# Side-chain variants of a minibinder against a fungal nucleotidyltransferase

A binder for this site on an Arthrodermataceae nucleotidyltransferase must cover nonpolar side chains while accommodating the charged and polar groups beside them. Methionine, alanine and aromatic residues project from helices, and the adjoining loops present a serine, a proline and a lysine between two aspartates. Excluding water from the nonpolar surface is generally favorable, but polar groups that lose their water need new partners.

Target sequence: MDRRTLTIEEMQKGLAELDSAMGENEMIYAFSPITVISPGGFLAVSYLKSRETTEDIDIIIDPQWTGDKDIIPALRSLFIAVGDKLELGEKWMNDDVSLFLTQSARQQLFDAAGEQNIVLYDGPNLKVLGAPLEWGLESKLRRIDSKPHHPKVATDIQDILVILKLLTDRNKGPLDRRRVRESNLNGFDILPSEQTLNRVADAYREKYGEEAFC

Starting binder, 71 residues: DRERLEARLEELQAIVMNEHFPRFRALRNRIEETGDEAEAARLEAELAEVAAEMGPVLAQIKEVREAIKRQ

Modelled complex:
């Protein structure tokens, strides 16, 4: 079964429609703007430009809303309504990724995203920040480590190489390999293997002719 | 004066969060749980009364937010 994928144009139209709907909802508007961070494919398509489409916009909502039973359910209903109206699918935007993070990790990621300040969407009611590049790196390394022969590994490696290039440019040199492996930004103490790090290091060297790690 | 407007906004948001939202949510949940049409109608009337009380506060929030933007 083919899954619906979204272009940058479709995602931007969805975000603009969502922002407008948030402003029309008096309960949500009363507490706007709401900030979310987005890892994954939307960051890859819009900022990394390592791919042209993605299946959805994964988000993590500002941790100040943890446990909210009024605004957040209303906001999720708007995700569904916008997806239906624009034929993007009900899951075009979702916060399911939060299930894989501790509460402390969520707060740290949100603070780091604010400091990094990669703005993917900025409207009167909705602000979408890119997740920290380091978190995106860790998440993709773990995914490759858990399923190293999956067909989607090639896509993850493409994203990783662009992330590593951005991080090494920012660092003005190779990254500390041990620090990358042991960063544990999700907070669950599950580290990628040395084999997975070797695999991406080799791919980086092949593509850029330089070392990603020291 | 911006500080005064922001303090007023927080005060109004607290009223909605602490008084109106819990009542609205409780009624909405009872409406979803009941299978009795007469009970549902009574609960929807009560929900409309809570919405009528909340509406002016939401309108004041909107007015204060617009005033902050003009600063």
């Amino acid at each position: 079964m083919d899954r619906r994928t979204l272009t940058i144009e479709e995602m931007q139209k969805g975000l603009a429609e969502l922002d407008s709907a948030m402003g029309e909802n008096e309960m949500i508007y009363a507490f706007s703007p709401i900030t979310v961070i987005s890892p994954g494919g939307f960051l890859a398509v819009s900022y990394l430009k390592s791919r042209e489409t993605t299946e959805d916009i994964d988000i993590i909502i500002d941790p100040q809303w943890t446990g909210d039973k009024d605004i957040i359910p209303a906001l999720r209903s708007l995700f569904i309504a916008v997806g239906d109206k624009l034929e993007l699918g009900e899951k075009w935007m979702n916060d399911d990724v939060s299930l894989f993070l501790t509460q402390s990790a969520r707060q740290q990621l949100f603070d780091a995203a604010g400091e990094q300040n990669i703005v993917l969407y900025d409207g009167p009611n909705l602000k979408v920040l890119g997740a920290p590049l380091e978190w995106g790196l860790e998440s993709k390394l773990r995914r490759i480590d858990s399923k190293p022969h999956h067909p989607k590994v090639a896509t993850d490696i493409q994203d990783i190489l662009v992330i590593l290039k951005l991080l090494t440019d920012r660092n003005k040199g190779p990254l500390d390999r041990r620090r990358v492996r042991e960063s544990n930004l999700n907070g669950f103490d599950i580290l990628p293997s040395e084999q997975t790090l070797n695999r991406v290091a080799d791919a980086y060297r092949e593509k850029y002719g330089e070392e990603a790690f020291c | 004066d911006r500080e005064r407007l922001e303090a007023r906004l927080e005060e109004l948001q607290a009223i909605v969060m602490n008084e109106h939202f819990p009542r609205f949510r409780a009624l909405r949940n009872r409406i979803e749980e009941t299978g009795d049409e007469a009970e549902a109608a009574r609960l929807e009337a009560e929900l409309a009364e809570v919405a009528a009380e909340m509406g002016p506060v939401l309108a004041q929030i909107k007015e204060v937010r617009e005033a902050i933007k003009r600063q």

All structures and binding outcomes described here are computational predictions, and none has been measured. Each mutant is compared with the parent sequence, meaning the best-ranked design at that point.

## The charged loop and the Tyr29 edge

Consider R25W, in binder helix 1, which is predicted to worsen binding. Binder Arg25 lies against target Lys69 and forms a salt bridge with target Asp70. The mutant cannot be placed reliably on the target, so its contacts are unknown. A bulky, largely nonpolar indole may be a poor match for this charged loop.

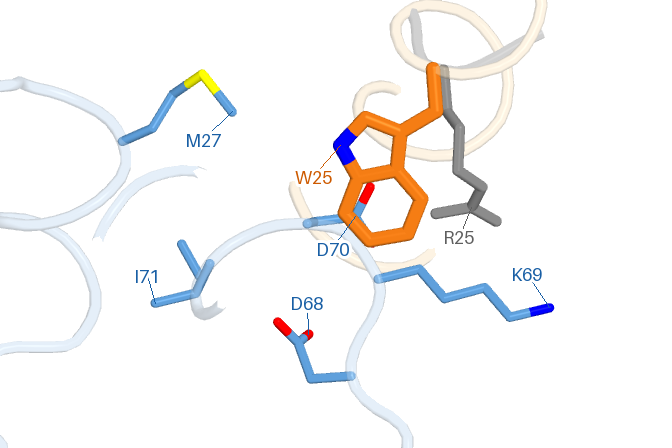
R25W, overlaid on the parent pose, with the old side chain in gray, the new one in orange, and target Met27, Asp68, Lys69, Asp70 and Ile71 in blue. These views use one predicted model apiece and draw its polar contacts as dashes; the discussion ignores those that don't recur across predictions.

When R65Y is applied in helix 2, predicted binding stays about the same. Binder Arg65 rests on target Tyr29 and Ser32 and hydrogen-bonds to the Ser32 backbone. In a shifted pose, the tyrosine meets target Gly23, Tyr29 and Asn125, with a hydrogen bond to Asn125. Binder Gln13 exchanges packing on target Phe31 for hydrogen bonds to the Tyr29 and Ser32 backbone, while binder Phe21 leaves target Met27 and Asp70 and reaches Trp65. These gains and losses appear to cancel, and the parent sequence is retained.

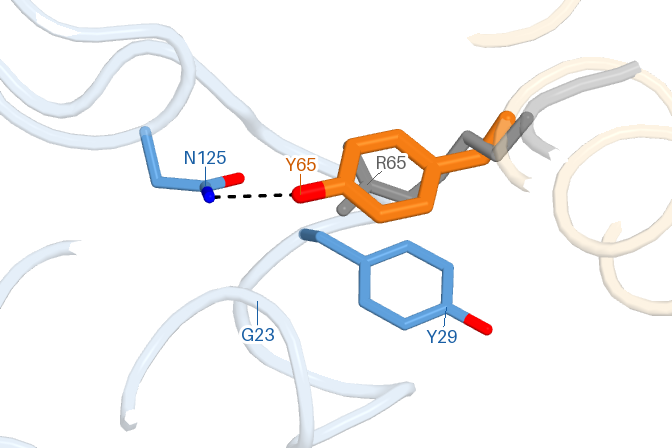
R65Y, with the parent binder overlaid on the new pose, beside target Gly23, Tyr29 and Asn125.

The result for R65W is that modelled binding deteriorates. No dependable pose emerges to show what replaces the arginine's contacts with target Tyr29 and Ser32. Since tyrosine is tolerated, aromatic character alone is unlikely to be the cause, although the larger indole may be harder to fit.

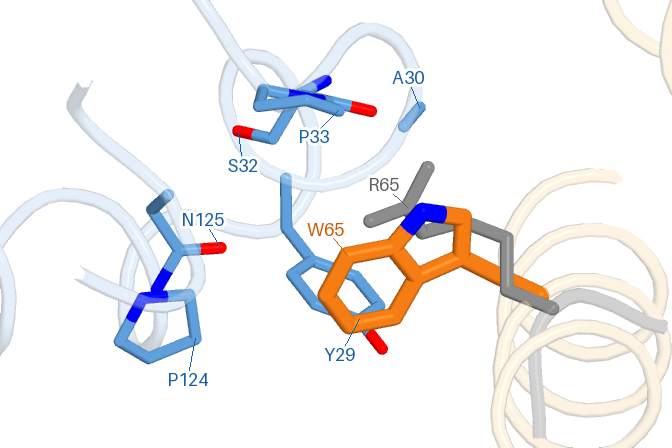
R65W, overlaid on the parent pose, near target Tyr29, Ser32, Pro33 and Asn125.

For the double mutant R65K and K69S, predicted affinity is higher than that of the parent sequence. Binder Lys65 keeps the packing against target Tyr29 and the hydrogen bond to the Ser32 backbone, and adds bonds to the Tyr29 backbone and the Ser32 side chain. Its compact ammonium group plausibly suits this cluster of acceptors.

Farther along helix 2, binder Lys69 only grazes target Tyr29, and the serine replacing it makes no lasting contact. Binder Glu66 also loses its hydrogen bond to that tyrosine. This comparison cannot assign the gain to either swap, and both are carried forward.

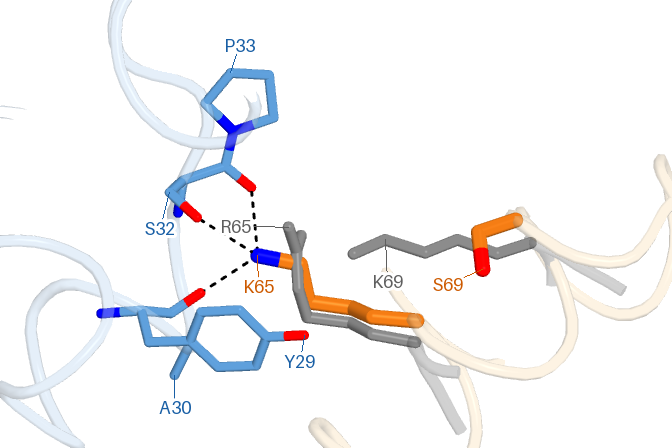
R65K and K69S, with target Tyr29, Ala30, Ser32 and Pro33.

## Around Met27 and the aspartate pair

In essence, F21R pushes predicted binding upward. In helix 1, binder Phe21 contacts target Met27, Phe31, Asp70 and Ile71, spanning the boundary between nonpolar and acidic surface. Arginine instead forms salt bridges with target Asp68 and Asp70, while binder Arg25 gives up its own bridge to Asp70. Charge pairing from position 21 seems to be worth more than the ring's packing, and the swap joins the parent sequence.

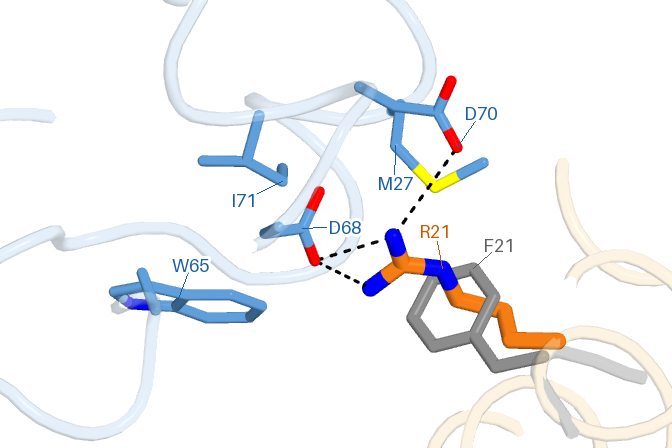
F21R, with the parent binder overlaid on the new pose, among target Met27, Trp65, Asp68, Asp70 and Ile71.

Consider next L58W, in helix 2, which is expected to weaken binding. Binder Leu58 lies against target Glu26, and tryptophan touches both Glu26 and Met27. The contacts do not explain the decline, but they show that reaching more of the target need not improve a prediction. Leucine stays.

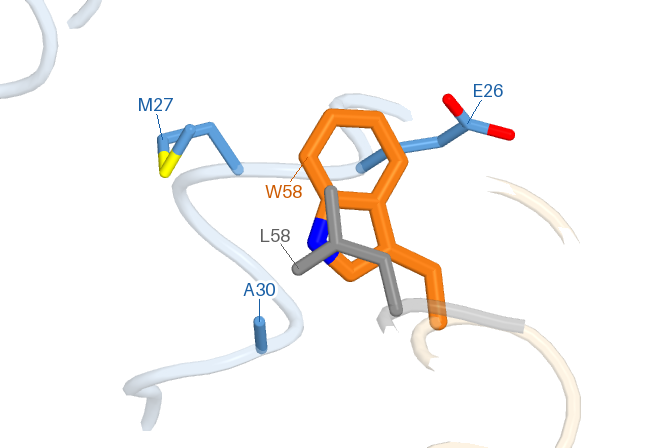
L58W, with target Glu26, Met27 and Ala30.

When R25D is applied, binding is predicted to strengthen greatly. Binder Arg25 has no persistent target contact in this parent, and neither does the aspartate, so the effect appears indirect. Binder Val16 gains packing against target Met27, binder Arg28 hydrogen-bonds to the backbone of target Lys69, and binder Asn29 bonds to that lysine's side chain. Binder Arg21 loses its bridge to target Asp70.

One interpretation is that an acid between binder Arg21 and Arg28 relieves crowding of positive charge and helps helix 1 settle against the loop. R25D is carried forward.

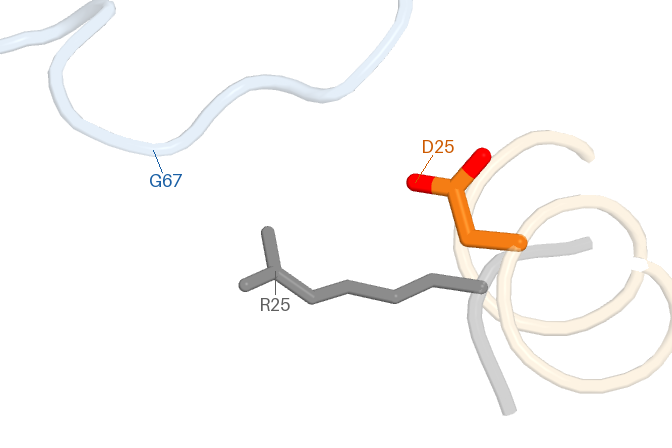
R25D, with target Gly67.

## The Tyr29 edge and the Phe31 patch

The finding for S69K is that computed binding holds steady. Binder Ser69 has no stable partner on the target, and the restored lysine merely brushes target Tyr29. This reversion suggests that R65K supplies the gain in the earlier double mutant, although the background now differs. The parent sequence keeps serine.

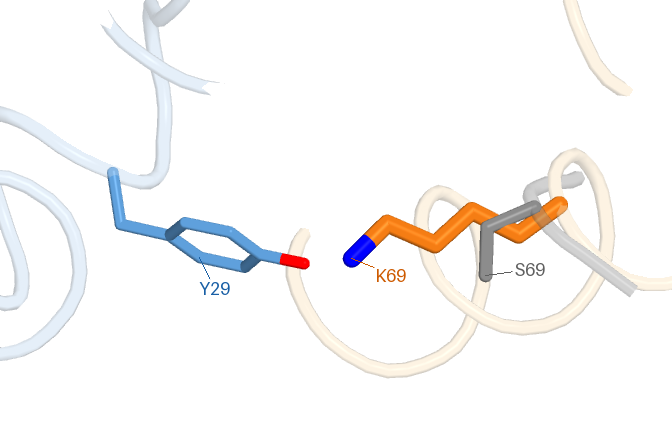
S69K, with target Tyr29.

For mutant V16L, in helix 1, modelled affinity is lower than that of the parent sequence. Binder Val16 touches target Met27 and Phe31, whereas leucine retains only Phe31, and binder Met54 also loses contact with Met27. Binder Arg21 and Arg28 gain salt bridges to target Asp70, but binder Asp25 comes close to that same negative charge. The longer side chain probably disturbs the seating of the helices, at a cost that the new bridges do not repay.

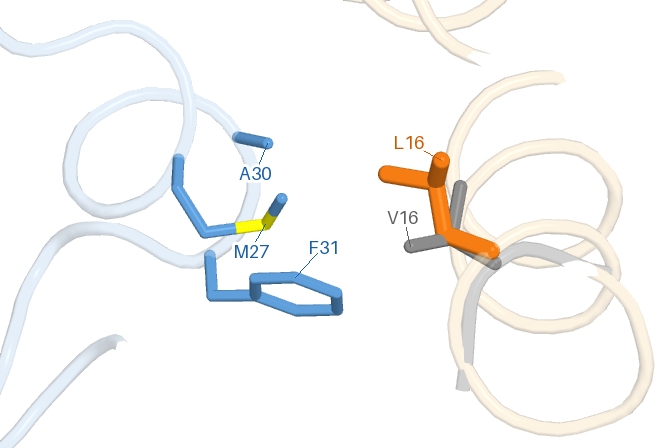
V16L, with target Met27, Ala30 and Phe31.

Put simply, M17R drives predicted binding sharply downward. In helix 1, binder Met17 nestles against the rings of target Phe31 and Trp65. Arginine makes only glancing contact with Phe31, and binder Arg21 loses its packing against target Met27. The likely cause is that a strongly hydrated guanidinium group substitutes poorly for a thioether on this nonpolar patch.

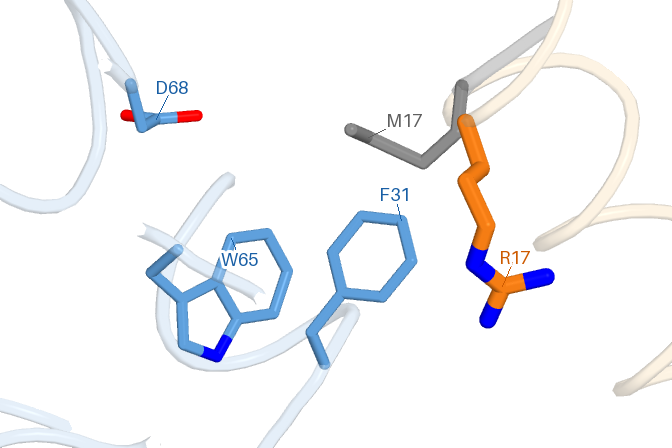
M17R, with target Phe31, Trp65 and Asp68.

## Where Asp68 meets the nonpolar surface

Consider R21W, which is predicted to worsen binding severely. In the parent sequence, binder Arg21 both leans on target Met27 and forms a salt bridge with target Asp68. The mutant's placement is too uncertain for contacts to be assigned. Tryptophan cannot supply the positive charge, and its rigid bulk may add to the penalty.

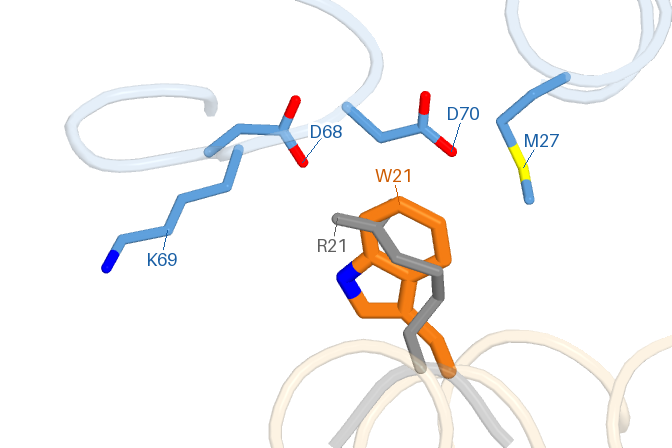
R21W, overlaid on the parent pose, with target Met27, Asp68, Lys69 and Asp70.

When R21Y is applied, binding is expected to weaken greatly. Tyrosine contacts target Met27 and Asp70 and hydrogen-bonds to both Asp68 and Asp70. Binder Arg28 trades its bond to the backbone of target Lys69 for a salt bridge with Asp70, while binder Val16 and Met54 both lose target Met27. A neutral hydroxyl apparently cannot make up for the lost charge and the disrupted packing nearby. Arginine remains at position 21.

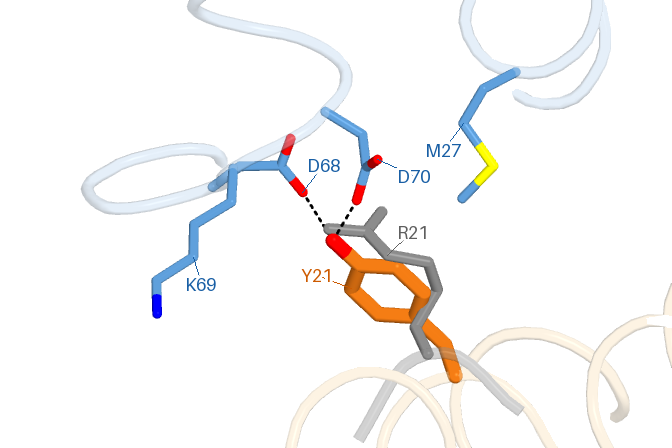
R21Y, with target Met27, Asp68, Lys69 and Asp70.

The result for M17F is that computed binding declines. Phenylalanine touches target Phe31 and Trp65, as methionine does, but binder Val16 no longer reaches target Met27. Nonpolar character alone thus seems insufficient at position 17, where flexible methionine may fit the target's rings without displacing its neighbors. The parent sequence is unchanged.

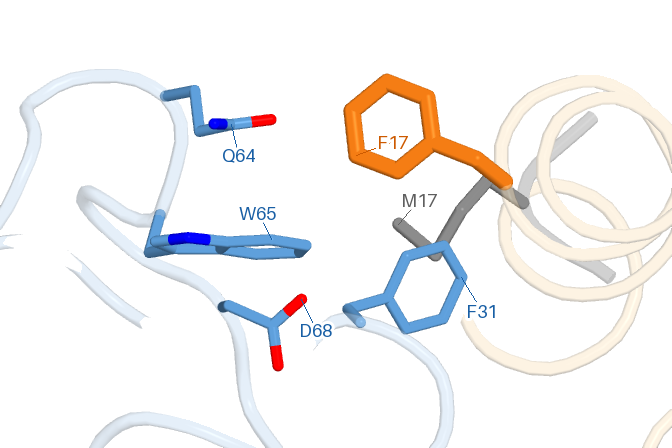
M17F, with target Phe31, Gln64, Trp65 and Asp68.

## Polar contacts at target Lys69 and Ser32

For mutant N29E, in helix 1, predicted affinity is similar to that of the parent sequence. The hydrogen bond from binder Asn29 to target Lys69 becomes a salt bridge, while binder Met17 loses contact with target Trp65. The lost packing, or the cost of partly dehydrating two charges, may offset the new attraction. Asparagine is retained.

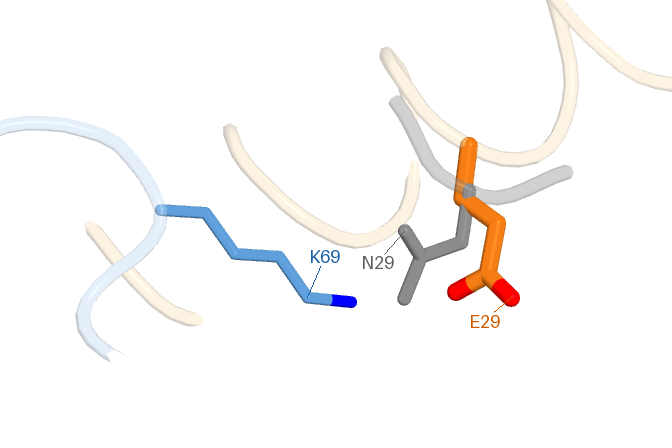
N29E, with target Lys69.

Taken together, N29D and K65R push modelled binding downward. Binder Asp29 replaces the hydrogen bond to target Lys69 with a salt bridge. Binder Arg65 keeps the backbone bonds to target Tyr29 and Ser32 and lies against both residues, but lacks lysine's bond to the Ser32 side chain. That loss would fit the earlier indication that lysine suits position 65, but neither swap is tested alone here. Neither is carried forward.

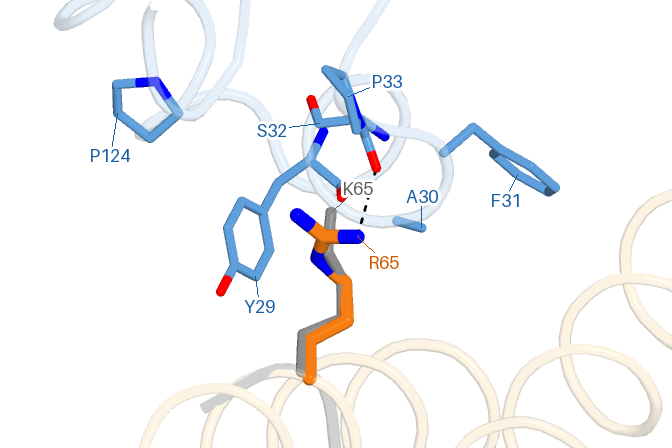
K65R, with target Tyr29, Ala30, Phe31, Ser32, Pro33 and Pro124.

## The interface as a whole

The best-ranked design carries F21R, R25D, R65K and K69S. It is predicted to bind far better than the starting binder, and its interface is modelled with confidence.

Its sequence: DRERLEARLEELQAIVMNEHRPRFDALRNRIEETGDEAEAARLEAELAEVAAEMGPVLAQIKEVKEAISRQ

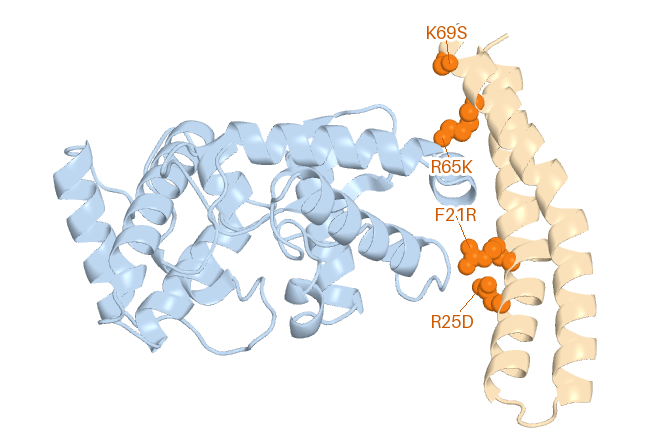
The whole complex, with the target in pale blue, the binder in pale orange, and the side chains changed by F21R, R25D, R65K and K69S as orange spheres.

The predictions favor a closely fitted nonpolar center. Binder Val16 and Met17 together cover target Met27, Phe31 and Trp65, supported by binder Met54 and Leu58 on Met27, Ile61 on Ala30, and Lys62 on Tyr29. Binder Gln13 adds a hydrogen bond to the backbone of target Ala30.

Around this center, they favor arginine at binder position 21 to pair with target Asp68, and probably lysine at 65 to donate hydrogen bonds to target Tyr29 and Ser32. With Arg21 present, aspartate is preferred at 25, where it seems to help binder Arg28 and Asn29 engage target Lys69. Binder position 29 also accepts glutamate, and position 69 takes serine or lysine.

The predictions disfavor larger side chains at 16 and 58, a positive charge or a rigid ring at 17, aromatic residues at 21, and tryptophan at 25 or 65. They also give no advantage to mutants that gain a salt bridge at the rim while binder Val16 or Met17 loses packing at the center.